Client: The target is the BRCT domain of DNA ligase from Flavobacterium psychrophilum.

Target sequence: VVSNKLLGKIFVVSGVFEIYSRDELKKAIEDNGGKVGSSISAKTNYVIAGQNMGPAKLEKANQLKVSIISESDFSALLTS

Starting nanobody: QLQLVESGGGLVQAGGSMRLSCAASGTISTAVLGWHRQAPGKQRELVAKIRGETPTYDDSVKGRFTISRDNTKNTVYLQMNSLKVEDTAVYYCAAGLTGPNLRLYWGQGTQVTVSS

A model of the two together, with the target as the first chain:
């Protein structure tokens, strides 16, 4: 753990990304005190969505009002 | 703050070649480096990226474009051969720093115009 910037935040990483790998995104979440979930739930704070995120996962995130962000949005979140 | 400055763009006839350069103001040896492009009215798309020494290319440019890096000069290159009118776009250099701080940096872009 490098920082606590994401303490108490739960992320789901879904899809294929242009810049970073899924493992790089997951490691950055954990290094900043966040947790990576395997599925979207009411406890999920963010979905980091890449290409090919299926319509079912998108619908579930919307129904549960989970924030959907890009890898670029996530990078910006780490700099604030 | 990392700065990225593209150069080498311009006007070229179809079938021609052009080399783009992107100079970084700091160390990029551990970054994922890439070239993206944006044609008028279209979304920016990945053209090529290089992770370590391993390149990845969009299918539309395979066999024609080559990405390379020179970590001692903090520079990434895109050699573009057999250029097509469809390659006309603003080309952007990108650097994604890895590790706990995923800092993503973009250049201001360089115009490439391929004429028939």
């Amino acid at each position: 753990v490098v920082s606590n910037k994401l303490l108490g935040k739960i992320f789901v990483v879904s899809g294929v990304f242009e810049i970073y790998s899924r493992d790089e995104l997951k490691k950055a979440i954990e290094d900043n005190g966040g947790k990576v979930g395997s599925s979207i739930s009411a406890k999920t704070n963010y979905v980091i969505a890449g290409q090919n995120m299926g319509p079912a996962k998108l619908e579930k995130a919307n129904q549960l009002k989970v924030s959907i962000i890009s890898e670029s949005d996530f990078s910006a979140l780490l700099t604030s | 703050q990392l700065q990225l400055v593209e150069s080498g763009g311009g006007l070229v006839q179809a079938g021609g070649s052009m080399r783009l350069s992107c100079a970084a103001s700091g160390t990029i040896s551990t970054a994922v480096l890439g070239w993206h492009r944006q044609a008028p009215g279209k979304q920016r798309e990945l053209v090529a990226k290089i992770r370590g020494e391993t390149p990845t290319y969009d299918d539309s440019v395979k066999g024609r474009f080559t990405i390379s890096r020179d970590n001692t000069k903090n520079t990434v290159y895109l050699q573009m051969n057999s250029l097509k009118v469809e390659d006309t776009a603003v080309y952007y250099c990108a650097a994604g720093l890895t590790g706990p701080n995923l800092r993503l940096y973009w250049g201001q872009g360089t115009q490439v115009t391929v004429s028939s």

Consultant: All the structures and binding outcomes we discuss are computed predictions, not measurements.

Client: Numbering sequentially along each chain, the first candidate is V32F/G96L. The binder's V32, in CDR1, grazes target I19 and E24, while G96, in CDR3, grazes I19 and Y20. What's the binding outcome?

Consultant: A large predicted reduction, with no reliable bound arrangement. Both mutations add bulk close to the target, so crowding is plausible, but I can't assign it to either one.

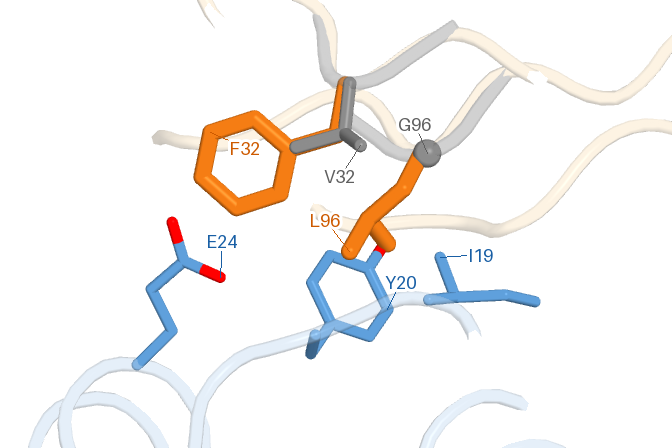
V32F/G96L laid onto the earlier design's pose, with old side chains in gray, new ones in orange, and target I19, Y20 and E24 in blue. Each close-up shows one of several predicted models, with close polar atoms joined by dashes; the discussion ignores those that don't recur across predictions.

Client: In CDR2, R51 hydrogen-bonds to the backbone of target I19 and forms a salt bridge with E24. Is R51T predicted to strengthen or weaken binding?

Consultant: Predicted to weaken it, and the binder's placement becomes uncertain. Threonine is short and uncharged, so it can't form the salt bridge and probably can't reach that backbone.

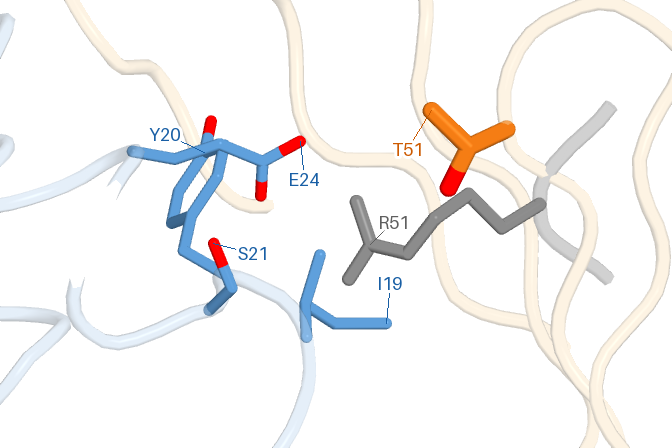
R51T beside target I19, Y20, S21 and E24.

Client: R103, in CDR3, has a backbone hydrogen bond to target Y20 and rests against T79. Before I put R103Q on the order sheet, does it hurt binding?

Consultant: No, it's predicted to be essentially neutral. Glutamine keeps both contacts, although binder L102 loses touch with target L78. The charge at 103 seems dispensable, but with nothing gained, arginine stays.

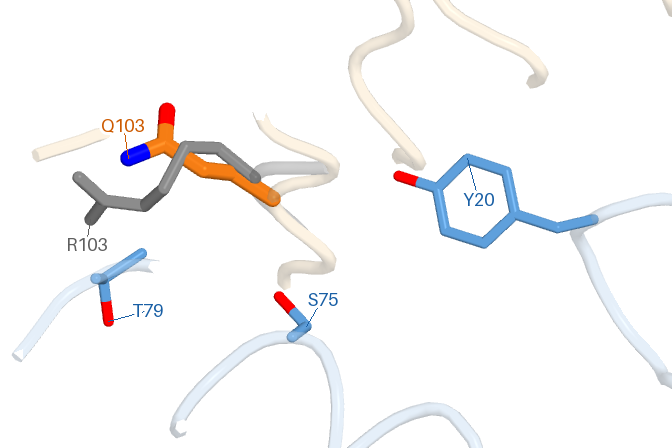
R103Q with target Y20, S75 and T79.

Client: K49, in CDR2, hydrogen-bonds to the backbone of target E18. Would the nanobody bind better or worse after K49Y?

Consultant: Far worse, according to the prediction, which yields no convincing complex. A rigid tyrosine ring is probably a poor substitute for a flexible chain that brings a positive charge to the backbone of an acidic residue.

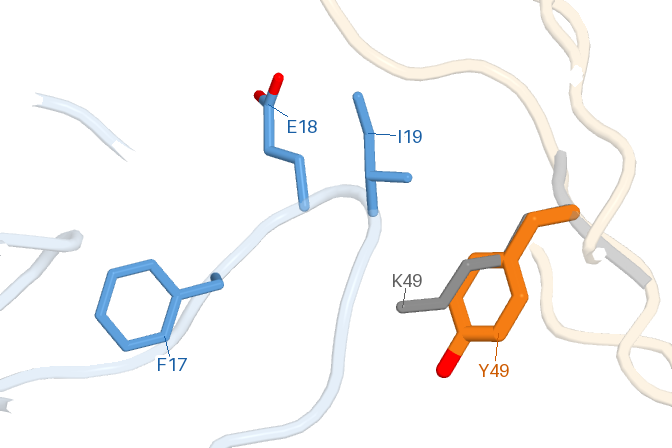
K49Y superimposed on the earlier design's pose, near target F17, E18 and I19.

Client: P100, in CDR3, lies against target V2 and D31 and has a backbone hydrogen bond to N32. Verdict on P100R?

Consultant: Neutral, as modelled, so we keep the starting design. Arginine makes the same contacts as proline. You might expect it to pair with the target's acidic D31, but no salt bridge appears.

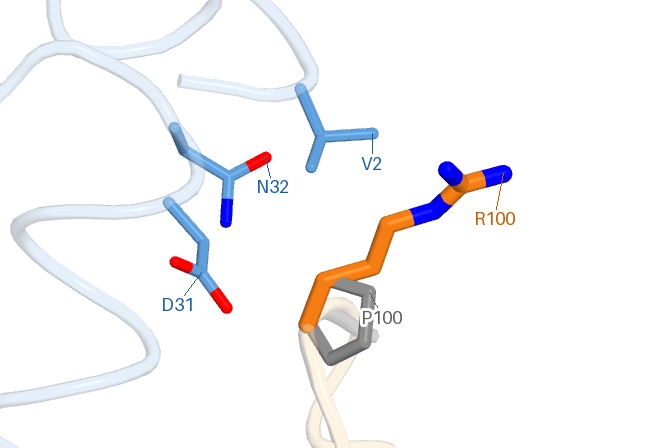
P100R alongside target V2, D31 and N32.

Client: Staying with that proline by target V2, D31 and N32, what's the binding outcome of P100W?

Consultant: A predicted improvement, making this the best design so far. Tryptophan preserves those contacts and also reaches target S3. Its flat aromatic ring may cover this patch better than proline or arginine does. W100 carries forward.

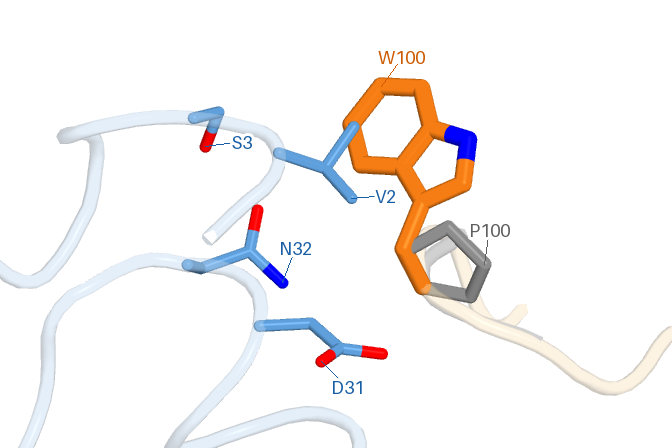
P100W with target V2, S3, D31 and N32.

Client: In CDR3, N101 only brushes target L78 and T79, while R103 contacts Y20 and T79. Is N101M/R103V predicted to strengthen or weaken binding?

Consultant: Predicted to weaken it greatly, leaving no trustworthy pose. Valine branches close to the backbone and might disturb the bond to target Y20, or the loop may rely on asparagine for its shape. This candidate can't separate the two.

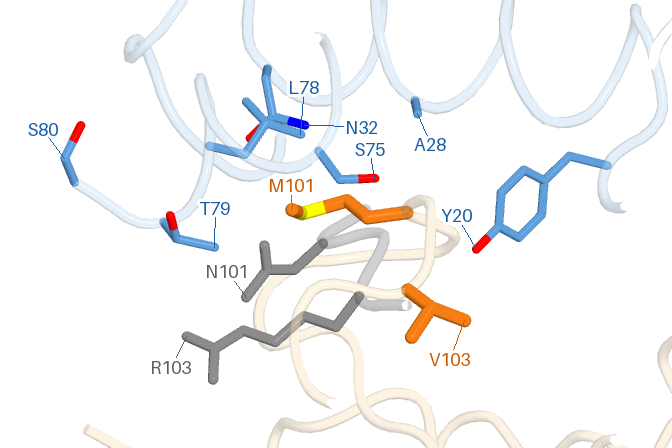
N101M/R103V amid target residues including Y20, S75, L78 and T79.

Client: E53, in CDR2, has no lasting target contact. L102, in CDR3, nestles among target Y20, L25, A28, F74 and L78, with a backbone hydrogen bond to S75. Would binding be better or worse after E53G/L102P?

Consultant: Worse, in the prediction. G53 also has no steady partner, and P102 keeps all of leucine's partners except L25. Binder W100 loses target S3, while binder V32 gains I19. Proline may fill this hydrophobic pocket less deeply, though either mutation could contribute.

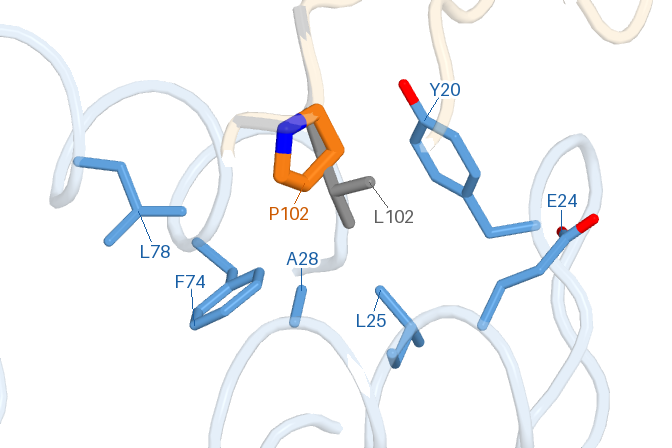
L102P among target Y20, L25, A28, F74 and L78.

Client: Take L102P alone, replacing the same pocket leucine. Before I order it, does it hurt binding?

Consultant: Yes, predicted binding suffers badly. The contacts with target L25 and S3 go again, and binder V32 again meets I19. This time the loss belongs to proline, perhaps because its shorter, stiffer ring seats poorly in the loop as it stands. The contacts don't explain why the drop is milder with E53G.

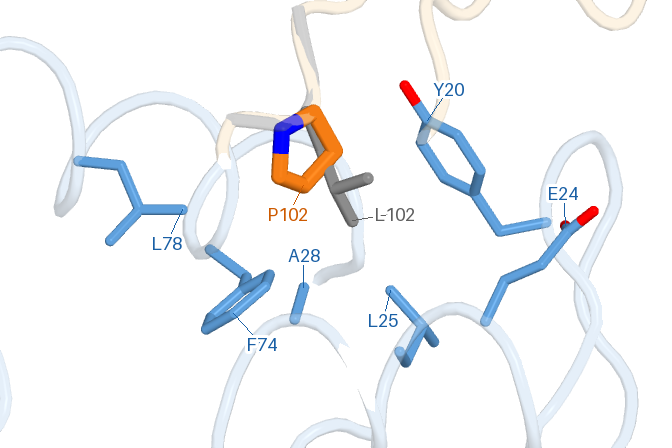
L102P with target Y20, E24, L25, A28, F74 and L78.

Client: Binder K49 and R51 bond to the backbone of target E18 and I19 respectively, and R51 also lies against E24 in a salt bridge. Verdict on K49T/R51L?

Consultant: Strongly detrimental, as computed, and no dependable pose emerges. Removing both long, positive side chains probably deprives CDR2 of its hold on this acidic stretch, consistent with the single mutations at these positions.

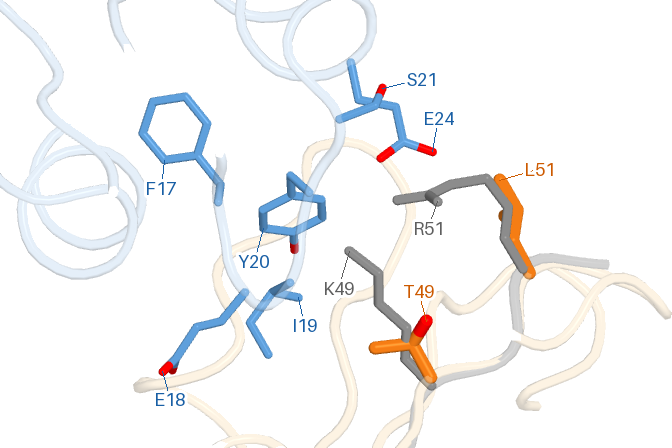
K49T/R51L laid onto the earlier design's pose, near target E18, I19 and E24.

Client: Binder V32 skims target I19 and E24, and G99, in CDR3, just reaches A28. What's the binding outcome of V32Q/G99L?

Consultant: A predicted reduction, despite new contacts. Q32 presses against target I19 and Y20, and L99 against Y20 and E24. In the framework, H36 bonds to the backbone of target E18, and L46 gains a backbone hydrogen bond to target Q51. However, binder K49 trades its E18 bond for contact with I19, T98 loses Y20, and W100 loses S3. The added bulk may shift the binder away from more useful interactions.

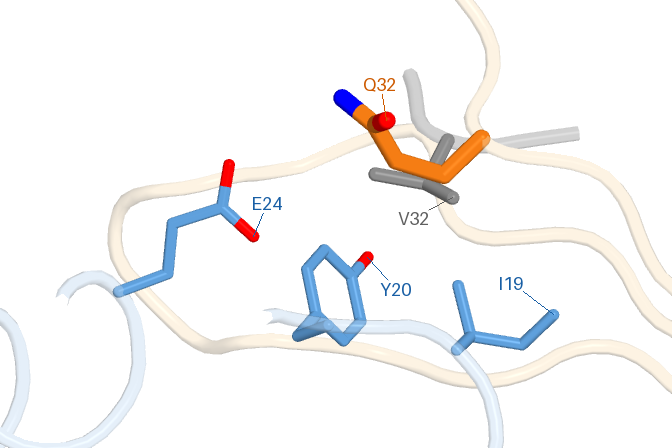
V32Q next to target I19, Y20 and E24.

Client: Binder E53 has no steady partner, and G96 lightly touches target I19 and Y20. Is E53G/G96A predicted to strengthen or weaken binding?

Consultant: Predicted to weaken it. A96 now sits against target Y20, while G53 finds no partner. Even a methyl group may be too much at 96, though I can't exclude a cost from loosening CDR2 with glycine.

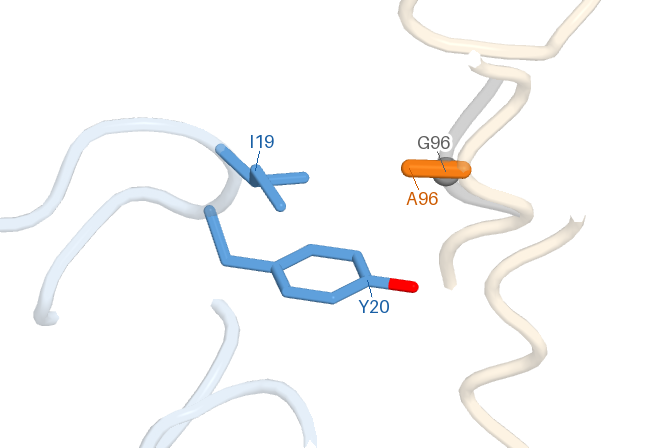
G96A beside target I19 and Y20.

Client: G96M/T98Y changes that same glycine along with the binder's T98, which leans on target Y20. Before it goes on the order sheet, does it hurt binding?

Consultant: Yes, binding is expected to suffer severely, and the binder can't be placed with confidence. Two larger side chains probably overcrowd the area around target Y20. Every candidate enlarging G96 has lost ground, though always with a second mutation present.

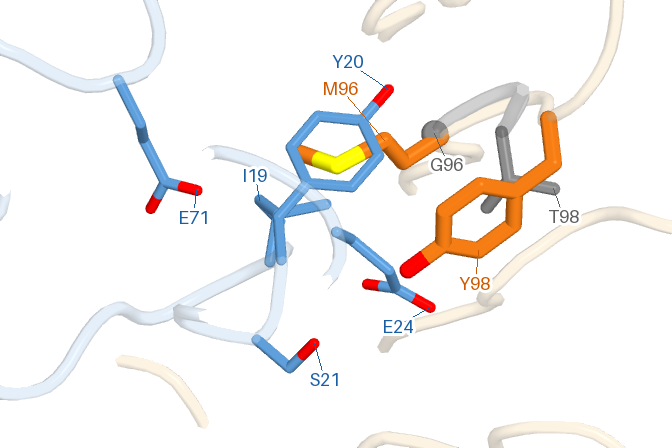
G96M/T98Y superimposed on the earlier design's pose, with target I19, Y20, S21, E24 and E71.

Client: Binder N101 sits at the edge of target L78 and T79, while R103 has its backbone bond to Y20 and rests on T79. Would binding be better or worse after N101R/R103K?

Consultant: Worse, as modelled. K103 keeps both of arginine's contacts, and R101 only grazes target T79, so the contacts offer little explanation. Since glutamine is tolerated at 103, I suspect the loss of asparagine at 101, but neither mutation appears alone.

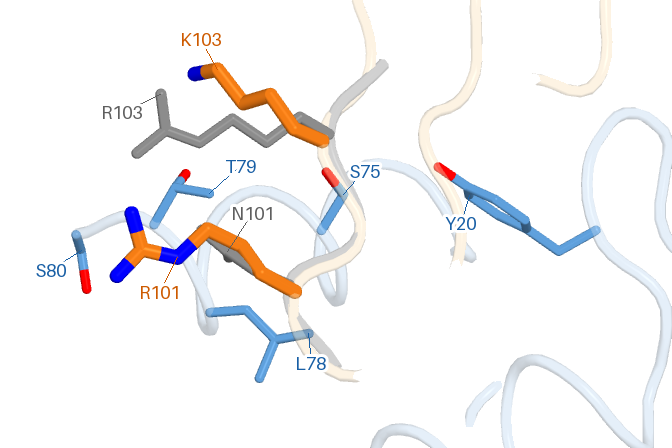
N101R/R103K near target Y20, S75, L78, T79 and S80.

Client: A31, in CDR1, makes no consistent contact, and W100 covers target V2, S3 and D31, with its backbone bond to N32. Verdict on A31Y/W100P?

Consultant: Highly detrimental, in the prediction. Y31 doesn't steadily engage the target, and P100 keeps all of tryptophan's partners but S3. Binder K49 also loses its bond to target E18, and T98 its Y20 contact, while V32 settles against I19. Undoing the earlier gain likely explains part of this, and tyrosine may add an indirect cost.

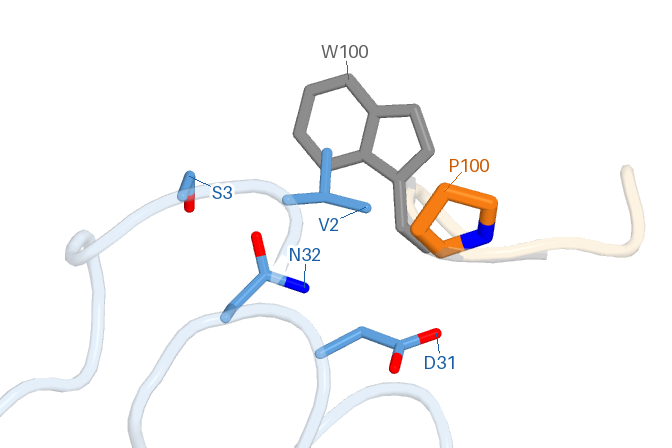
W100P beside target V2, S3, D31 and N32.

Client: W100H replaces that same tryptophan over target V2, S3 and D31. What's the binding outcome?

Consultant: No meaningful shift is predicted, so W100 stays. Histidine keeps target V2, D31 and the backbone bond to N32, but doesn't reach S3. That suggests a flat aromatic ring matters more here than the S3 contact itself.

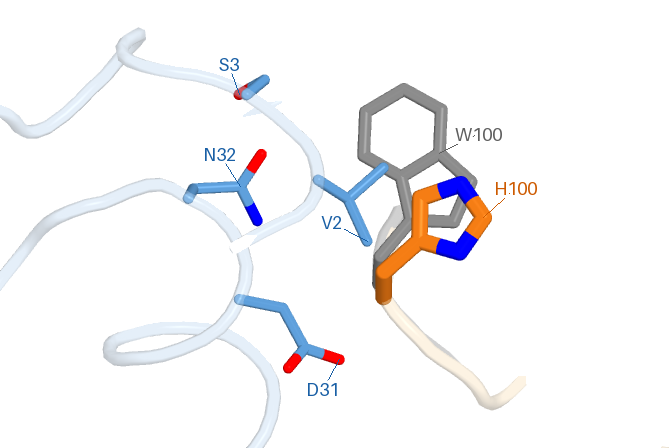
W100H with target V2, S3, D31 and N32.

Client: Binder L102 occupies the pocket of target Y20, L25, A28, F74 and L78, and L104, also in CDR3, lies against I19 and S72. Is L102P/L104I predicted to strengthen or weaken binding?

Consultant: Predicted to strengthen it, so both mutations join the best design so far. P102 keeps target Y20, A28, L78 and the backbone bond to S75, but gives up L25 and F74. I104 holds on to I19 and S72 and adds Y20 and S75, while binder K49 now also rests against E18.

Since L102P alone is strongly unfavorable, L104I is what turns the result around. Isoleucine branches nearer the backbone than leucine does, which may let it fit snugly against target Y20 in a loop stiffened by proline. I can't say whether L104I would help without P102.

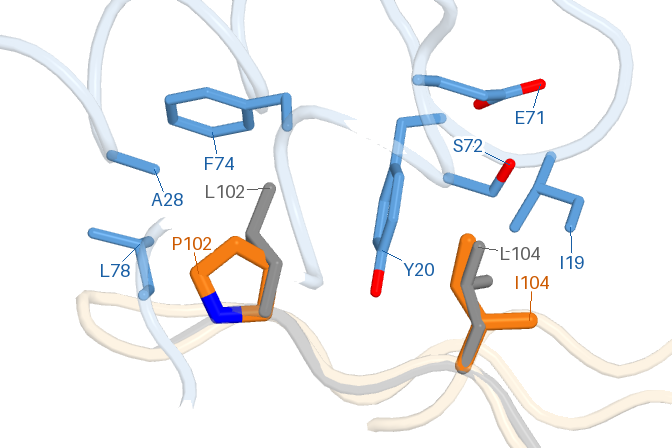
L102P/L104I among target I19, Y20, A28, S72, F74 and L78.

Client: Which design comes out best overall?

Consultant: The one carrying P100W/L102P/L104I. It's predicted to bind far better than the starting nanobody, with moderate confidence in the modelled interface.

Final nanobody: QLQLVESGGGLVQAGGSMRLSCAASGTISTAVLGWHRQAPGKQRELVAKIRGETPTYDDSVKGRFTISRDNTKNTVYLQMNSLKVEDTAVYYCAAGLTGWNPRIYWGQGTQVTVSS

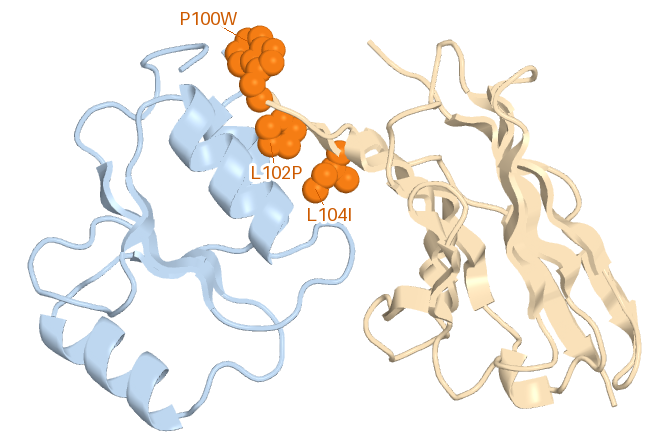
The whole final complex, with the target in pale blue, the binder in pale orange and the P100W/L102P/L104I side chains as orange spheres.

Client: So what does this target want from a binder?

Consultant: The predictions favor a CDR3 that closes around target Y20. Binder L97 and R103 make backbone hydrogen bonds to it, while T98, P102 and I104 lie against it. They favor an aromatic ring at 100, tryptophan or histidine, over target V2 and D31, and hydrophobic side chains at 102 and 104 chosen as a pair. Proline at 102 comes out ahead only alongside isoleucine at 104. Position 103 accepts glutamine, so its charge seems optional.

In CDR2, they favor long, positive side chains, with K49 reaching the backbone of target F17 and E18, and R51 bonding to the backbone of I19 and pairing with E24. Framework H36 and L46 also rest against target E18.

The predictions argue against replacing K49 or R51 with uncharged residues, and against L102P alone. They also discourage added bulk at binder positions 32, 96, 98 and 99, and replacing N101, although that evidence comes entirely from paired mutations. Extra contacts don't ensure better predicted binding, so check what each one displaces.